Reading the interface of a minibinder, edit by edit

A tryptophan on a strand, with a phenylalanine and a tyrosine for company, marks the site studied here on a bacterial transcobalamin-like C-terminal domain-containing protein. The binder is a three-helix minibinder of 66 residues. All structures and binding effects are computed with a model, not measured.

Target sequence: MANSVANQFVDWGSEFHNPPWQANDRIAIAPGVTTVFDLLTADGVSPALNPQWQGSGASLFITGLGGVEANQGGNGYWWVYFVNGQMSAVSCAVYTLQPGDSVAWDYKHYSSGLKQAVHPPLV

Starting binder: SVEERKRLGRRIVQAMWDFMPESDRPKLLEAIRHAKRVQGGSPEDDENFDMAAAAQRILFYLIRNN

A model of the two together, with the target as the first chain:
């Protein structure tokens, strides 16, 4: 039986680390793994990801990934996510995945515009 | 509770405001107005606005419009 999977990429801008830290995980969509938030906490996710958040449901807000804190030191950078290249306006806890979805988390300054960071090719 | 959710949302948005240069703060106000319109409330009515549920949309709007 073929499993439905989603791809999850996490990267913060090269200005914060050298070399850039990345996670590149393929995660089965299954009961209990149905939202973008579930990908962050799923079995098989990169151990260095270590997600931090506050709130729940529609109010769940990511406050840290890979040891990099949202708005760290007041720097204006926030964790945001893109699904299939499109930035989302809803909590990751209420974004329901489809098979084959590609999720990318970027650490972006609020003034940077909608450009997704250029990641290495998937796979 | 509603009050706990409002407190969490205000904390997030307050952090955006506090560390943002004064020249950028009107953009944050516009993002909040956008989020209020999406929730279907009056732009002037803070008491019925669920800031916690809007935090991601506020951030989206800021990034989109800069």
């Amino acid at each position: 039986m073929a499993n439905s999977v989603a791809n999850q990429f996490v990267d913060w801008g090269s200005e914060f680390h050298n070399p850039p830290w990345q996670a590149n995980d393929r995660i089965a969509i299954a009961p209990g793994v149905t939202t973008v938030f579930d990908l962050l906490t799923a079995d098989g996710v990169s151990p260095a990801l270590n997600p931090q958040w506050q709130g729940s449901g529609a109010s769940l807000f990511i406050t840290g990934l890979g040891g990099v804190e949202a708005n760290q030191g007041g720097n204006g950078y926030w964790w945001v996510y893109f699904v299939n290249g499109q930035m989302s306006a809803v909590s990751c806890a209420v974004y329901t995945l489809q098979p084959g979805d590609s999720v990318a988390w970027d650490y972006k300054h609020y003034s940077s515009g909608l450009k997704q960071a250029v990641h290495p090719p998937l796979v | 509770s509603v009050e706990e959710r409002k407190r969490l949302g205000r904390r997030i948005v307050q952090a955006m405001w506090d560390f943002m240069p004064e020249s950028d703060r009107p953009k944050l106000l516009e993002a909040i107005r956008h989020a209020k319109r999406v929730q279907g409330g009056s732009p002037e009515d803070d008491e019925n606005f669920d800031m916690a549920a809007a935090a991601q949309r506020i951030l989206f709007y800021l990034i989109r419009n800069n």

Edits are always to the binder. Each mutant is built on and compared with the current lead, initially the starting binder.

With Phe19 to Leu and Leu62 to Ile, is the target bound less or more avidly?

Result: Far less avidly, the model predicts. Leu19 in helix 1 still meets target Gly74, and Ile62 in helix 3 still meets target Tyr110, but binder Asp24 loses its hydrogen bond and packing with that tyrosine. This loss may explain the drop, though neither edit can be singled out.

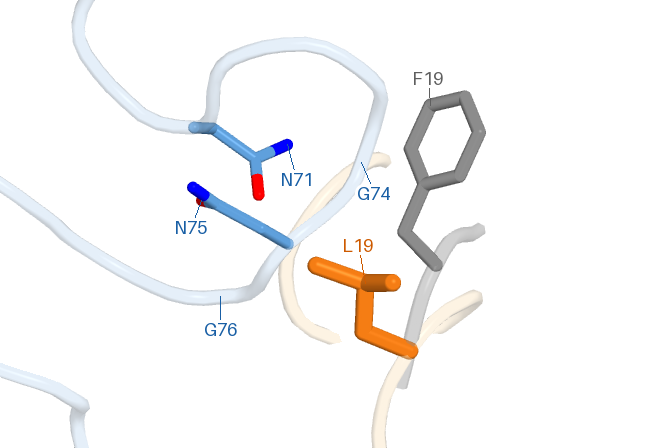
Phe19 to Leu near target Asn71 and Gly74, with the old side chain gray, the new one orange and target residues blue. Only one of the repeated predictions is pictured each time, with dashes for its possible hydrogen bonds; some don't hold up in repeat predictions, and the text doesn't count them.

Suppose Met20 to Val and Gln56 to Leu are introduced. What happens to binding?

Result: It is predicted to weaken greatly. In the current lead, loop residue Met20 lies against target Tyr110, and Gln56 in helix 3 against target Ala89 and Val90. The mutant cannot be placed reliably, so there are no new contacts to interpret.

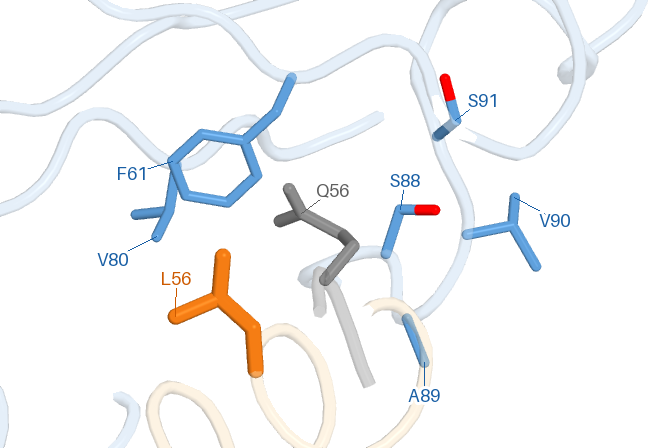
Gln56 to Leu, laid onto the earlier pose, near target Phe61, Ala89 and Val90.

Would Arg5 to His with Phe60 to Ala be expected to raise or lower binding?

Result: Raise it, by prediction, and this becomes the current lead. In helix 1, Arg5 only grazes target Ser59, whereas His5 hydrogen-bonds to target Ser56. In helix 3, Ala60 keeps target Ala89 but gives up Met87 and Leu114. Binder Ile12 reaches target Trp78, and binder Ile63 forms a backbone hydrogen bond with target Tyr110. Removing the bulky ring may let the helix settle, but the edits are not tested apart.

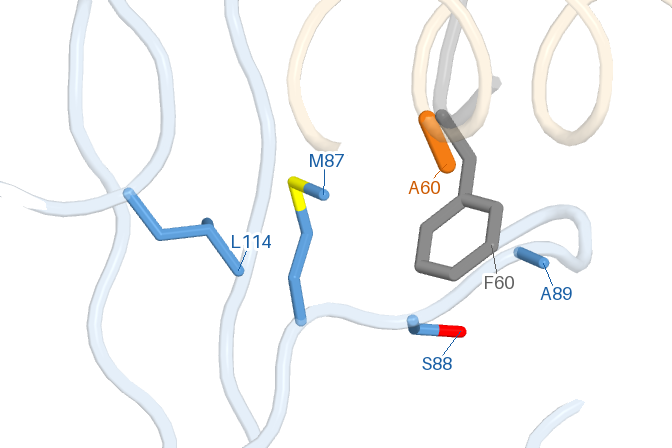
Phe60 to Ala beside target Met87, Ala89 and Leu114.

Could Ala52 to Leu boost binding?

Result: Yes, a boost is predicted, and the edit is carried forward. This helix 3 alanine hardly reaches target Ala58 and Ser59. The longer leucine rests against Ser59, and binder Ala53 shifts from Ala58 to Ser59, suggesting a closer fit to that target loop.

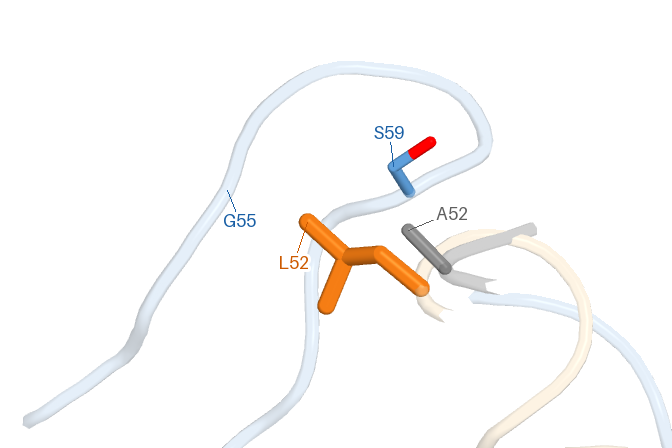
Ala52 to Leu beside target Gly55 and Ser59.

Does Ala55 to Phe favour binding or disfavour it?

Result: Disfavours it, in the model. The new ring on helix 3 keeps alanine's contact with target Phe61 and adds Trp78, but binder Leu59 loses Phe61. The ring probably competes for space that the leucine already uses well.

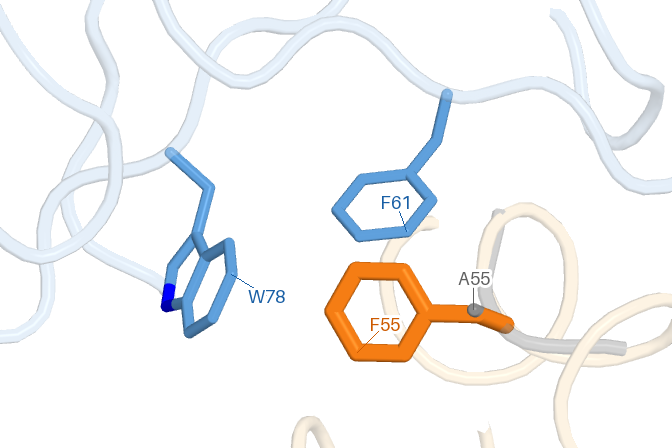
Ala55 to Phe beside target Phe61 and Trp78.

Does a mutant with Phe19 to Ser and Gly41 to Val bind less or more avidly than the current lead?

Result: More avidly, as computed, and both edits are kept. Phe19 leans on target Gly74, while the small, polar serine only skims that region. Binder Ala15 gains target Trp78, although binder Ile63 loses its backbone bond to target Tyr110. Loop position 41 has no lasting target contact before or after. Less bulk at 19 may help helix 1 settle, or valine may stiffen the loop.

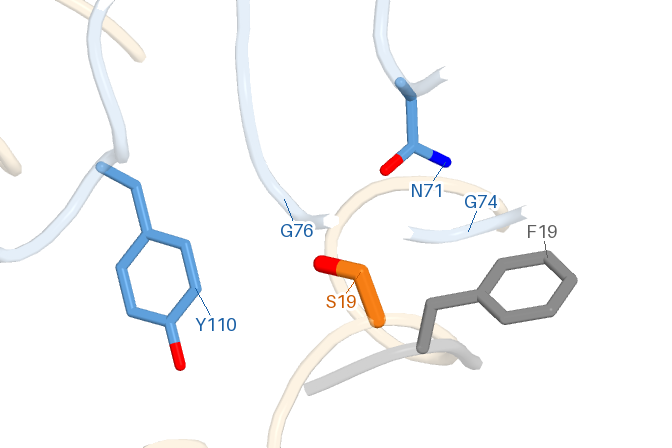
Phe19 to Ser near target Asn71, Gly74 and Tyr110.

Suppose the binder takes Met20 to Ile and Leu59 to Phe. What becomes of its binding?

Result: It is expected to weaken. Ile20 retains target Tyr110. Leu59 in helix 3 sits against target Phe61, Trp78 and Val80, whereas Phe59 trades Phe61 for Tyr110, and binder Ile63 loses target Val80 and Lys108. The ring may be too large for this patch, though Ile20 could contribute.

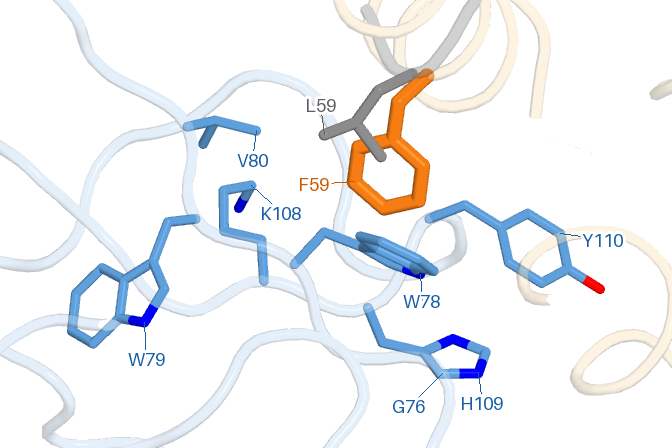
Leu59 to Phe among target Trp78, Val80, Lys108 and Tyr110.

Relative to the current lead, would Leu52 to Ala raise or lower binding?

Result: Neither; predicted binding is about unchanged, and Leu52 stays. Packing against target Ser59 fades, but binder Ala53 returns to target Ala58 and binder Arg11 hydrogen-bonds to target Gln54. These may compensate, so leucine's earlier advantage seems to depend on context.

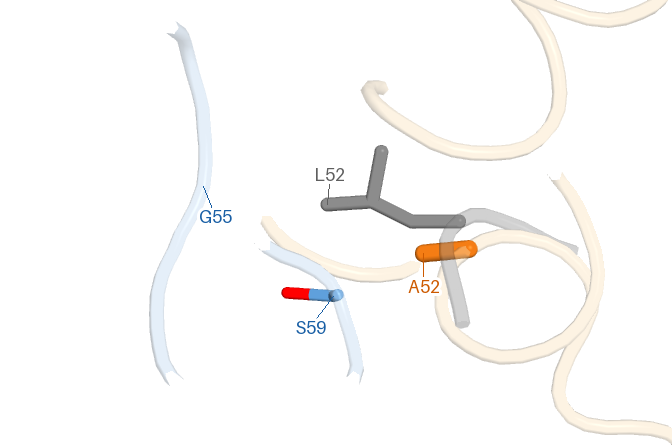
Leu52 to Ala beside target Gly55 and Ser59.

Could Met20 to Glu with Leu59 to Gly strengthen binding?

Result: No, predicted binding falls sharply, and no dependable complex emerges. Glycine removes the side chain covering target Phe61, Trp78 and Val80 and tends to loosen helices, while glutamate puts a charge where methionine meets target Tyr110. Either could be responsible.

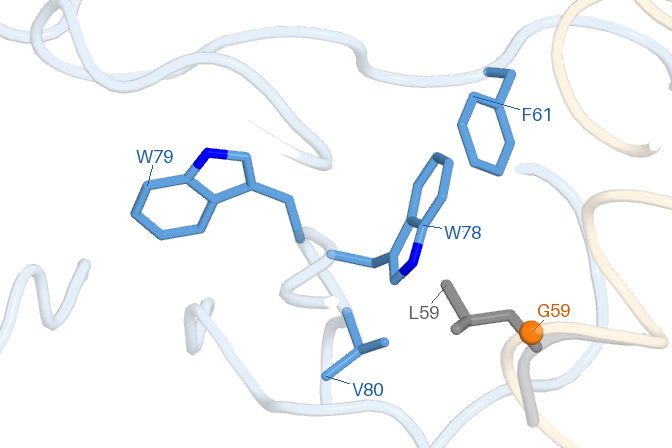
Leu59 to Gly, laid onto the earlier pose, near target Phe61, Trp78 and Val80.

Does Leu62 to Arg favour binding or disfavour it?

Result: Strongly disfavours it, the model predicts. Leucine lies against target Tyr110, but arginine merely brushes target Gln86, and the binder shifts. Despite new contacts elsewhere, binder Ala55 loses target Phe61 and binder Gln56 loses target Val90. A long, charged side chain seems a poor substitute for leucine's nonpolar fit against the ring.

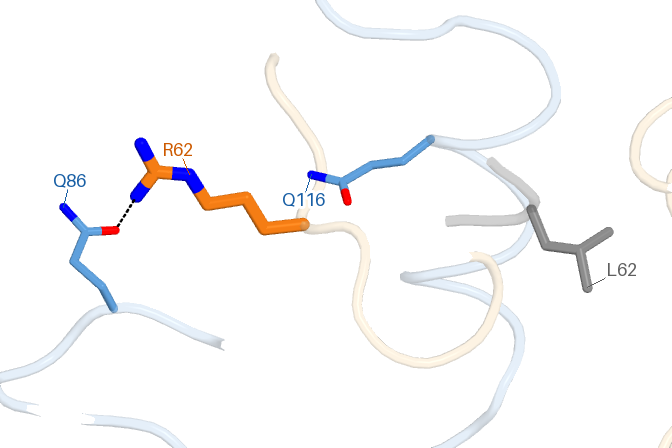
Leu62 to Arg near target Gln86 and Gln116, with the old binder laid onto the new pose.

With Leu52 to Lys and Asn66 to Asp, is binding less or more avid?

Result: Less avid, by prediction. Lys52 has little hold on target Ser59, while Asp66 at the chain's end keeps target Ser111. Binder Ala15 loses target Trp78, and binder Ala53 loses target Ser59. Since alanine is tolerated at 52, one of the new charges may matter more than the missing leucine.

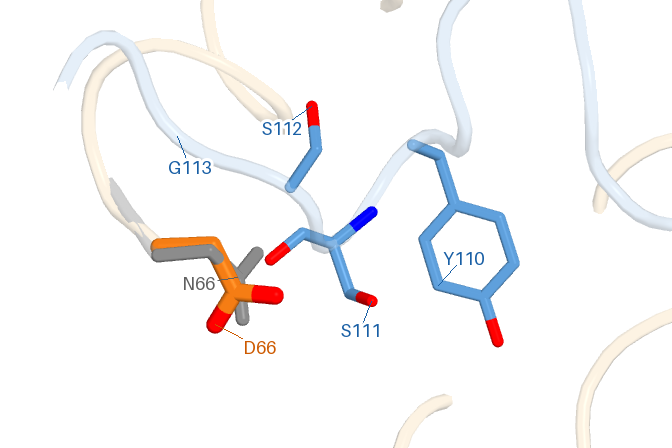
Asn66 to Asp beside target Tyr110, Ser111 and Ser112.

Suppose Ala15 to Glu is introduced. How does binding respond?

Result: Little change is predicted, and the current lead stands. Either residue in helix 1 touches target Trp78 and makes a backbone hydrogen bond to target Asn71. A backbone bond needs no particular side chain, which may explain the tolerance.

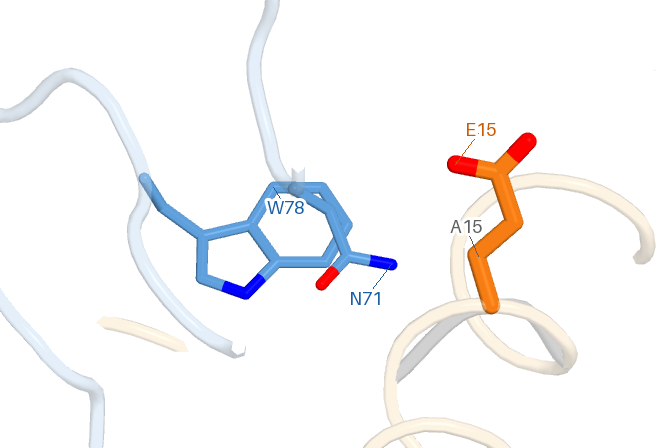
Ala15 to Glu beside target Asn71 and Trp78.

Would Gln56 to Leu alone raise or lower binding?

Result: Lower it greatly, as modelled. Leucine leaves target Ala89 and Val90 and only grazes Phe61, Trp79 and Val80. Binder Arg57 loses its backbone bond with target Ala89, and binder Arg64 its packing against target Met87. Helix 3 appears to loosen from this target loop.

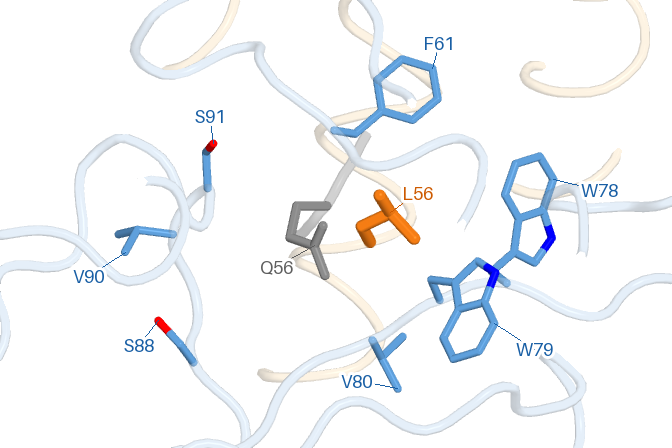
Gln56 to Leu among target Phe61, Trp79, Val80 and Val90.

Could Leu59 to Pro with Ile63 to Met boost binding?

Result: No, a large reduction is predicted. Pro59 keeps target Trp78 but loses Phe61 and Val80, and Met63 exchanges target Gly113 and Leu114 for Ser112. Proline lacks the amide hydrogen a helix needs, making it a plausible cause, though its effect is not isolated.

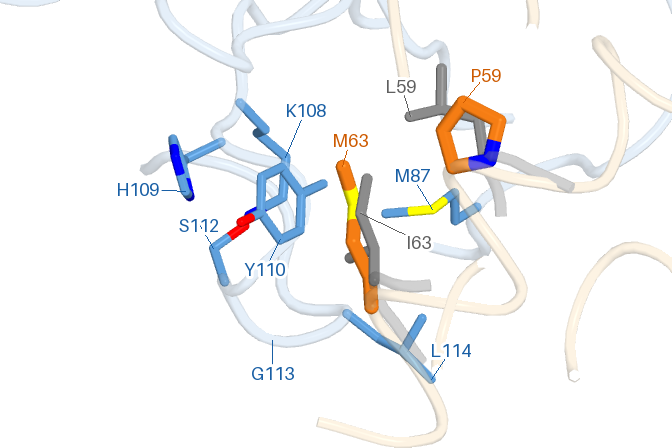
Ile63 to Met and Leu59 to Pro, with target Met87, Lys108, Tyr110 and Leu114.

Do Gln56 to Met and Ala60 to Ser favour binding or disfavour it?

Result: Neither, the model suggests, and they are not kept. Ser60 touches target Ala89 as alanine does. Met56 loses Ala89 but retains target Val90 and adds Phe61, Val80 and Tyr81. Methionine, like glutamine and unlike leucine, is long and slender, so shape may matter more than polarity here.

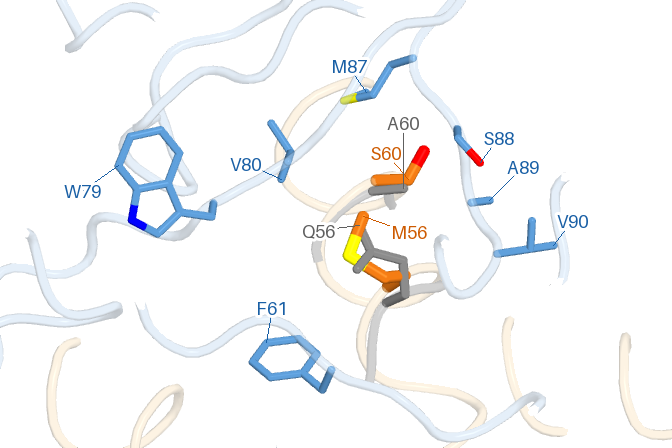
Gln56 to Met and Ala60 to Ser near target Phe61, Val80, Ala89 and Val90.

Does a mutant with Ile12 to Met and Leu59 to Ile bind less or more avidly?

Result: About equally avidly, as computed, so the current lead stays. Met12 in helix 1 preserves contact with target Phe61 and Trp78. Ile59 also keeps those rings but loses target Val80, while binder Ile63 regains its backbone bond with target Tyr110. Nonpolar chains of similar size seem able to cover this patch.

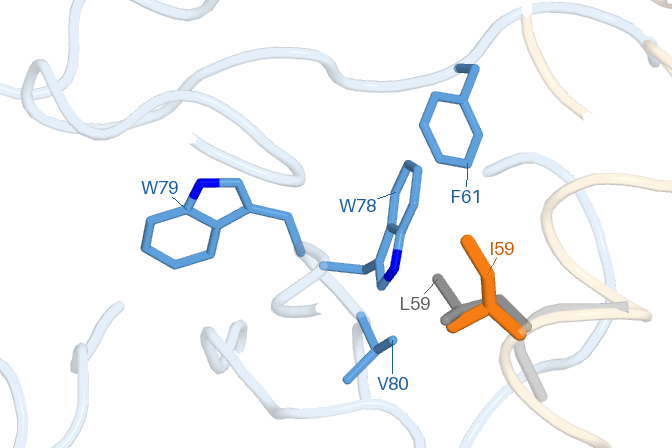
Leu59 to Ile beside target Phe61, Trp78 and Val80.

Suppose Trp17 to Arg and Leu52 to Ala are made together. What happens to binding?

Result: Hardly any change is expected, and neither is adopted. Position 17 in helix 1 has no persistent target contact with either side chain. Ala52 again draws back from target Ser59, perhaps offset by a hydrogen bond from binder Arg11 to target Gln54.

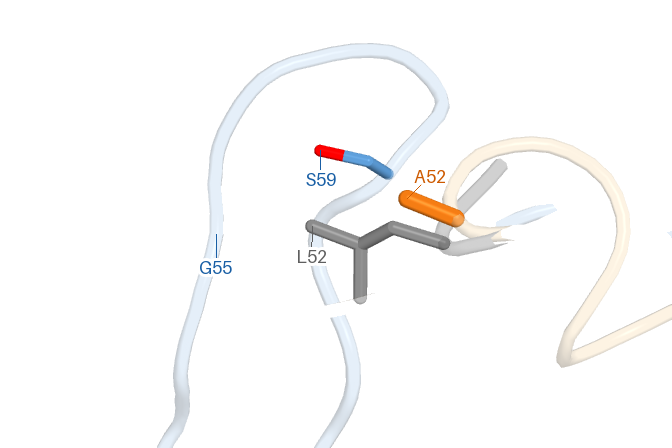
Leu52 to Ala near target Gly55 and Ser59.

Would Leu52 to Ala with Arg64 to Leu raise or lower binding?

Result: Neither; predicted binding stays about level. Ala52 eases off target Ser59. Leu64 in helix 3 forfeits arginine's hydrogen bond to the backbone of target Met87 but still lies against Met87 and Leu114, suggesting that nonpolar contact suffices there.

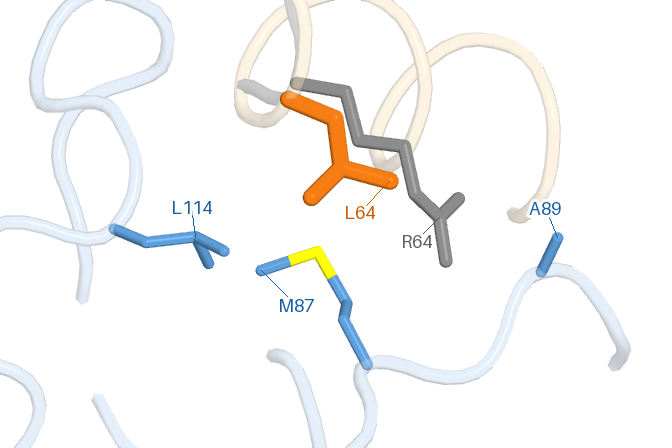
Arg64 to Leu beside target Met87, Ala89 and Leu114.

The best design of the series carries Arg5 to His, Phe19 to Ser, Gly41 to Val, Ala52 to Leu and Phe60 to Ala. Its interface is modelled with confidence, and it is predicted to bind far better than the start.

Final binder: SVEEHKRLGRRIVQAMWDSMPESDRPKLLEAIRHAKRVQGVSPEDDENFDMLAAAQRILAYLIRNN

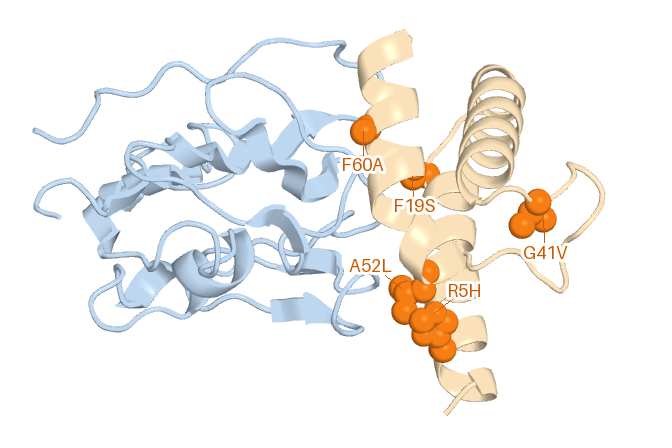
The final complex, with the target pale blue, the binder pale orange and side chains that differ from the start as orange spheres.

The predictions favour a binder that covers target Phe61, Trp78 and Val80 with medium-sized nonpolar side chains, using Leu59 from helix 3 with Ile12 and Met16 from helix 1. Around target Tyr110 they favour binder Leu62, accompanied by Met20, Ile63 and a hydrogen bond from Asp24. Along the target loop from Met87 to Val90, they favour a long, slender residue at binder position 56 and an intact backbone bond from Arg57.

Small residues fare well at binder position 55 and, on the evidence of paired edits, at 19 and 60, while 15, 17, 52 and 64 allow some variety. The predictions argue against phenylalanine at 55, leucine at 56 and arginine at 62, and, with less certain attribution, against glycine, proline or phenylalanine at 59.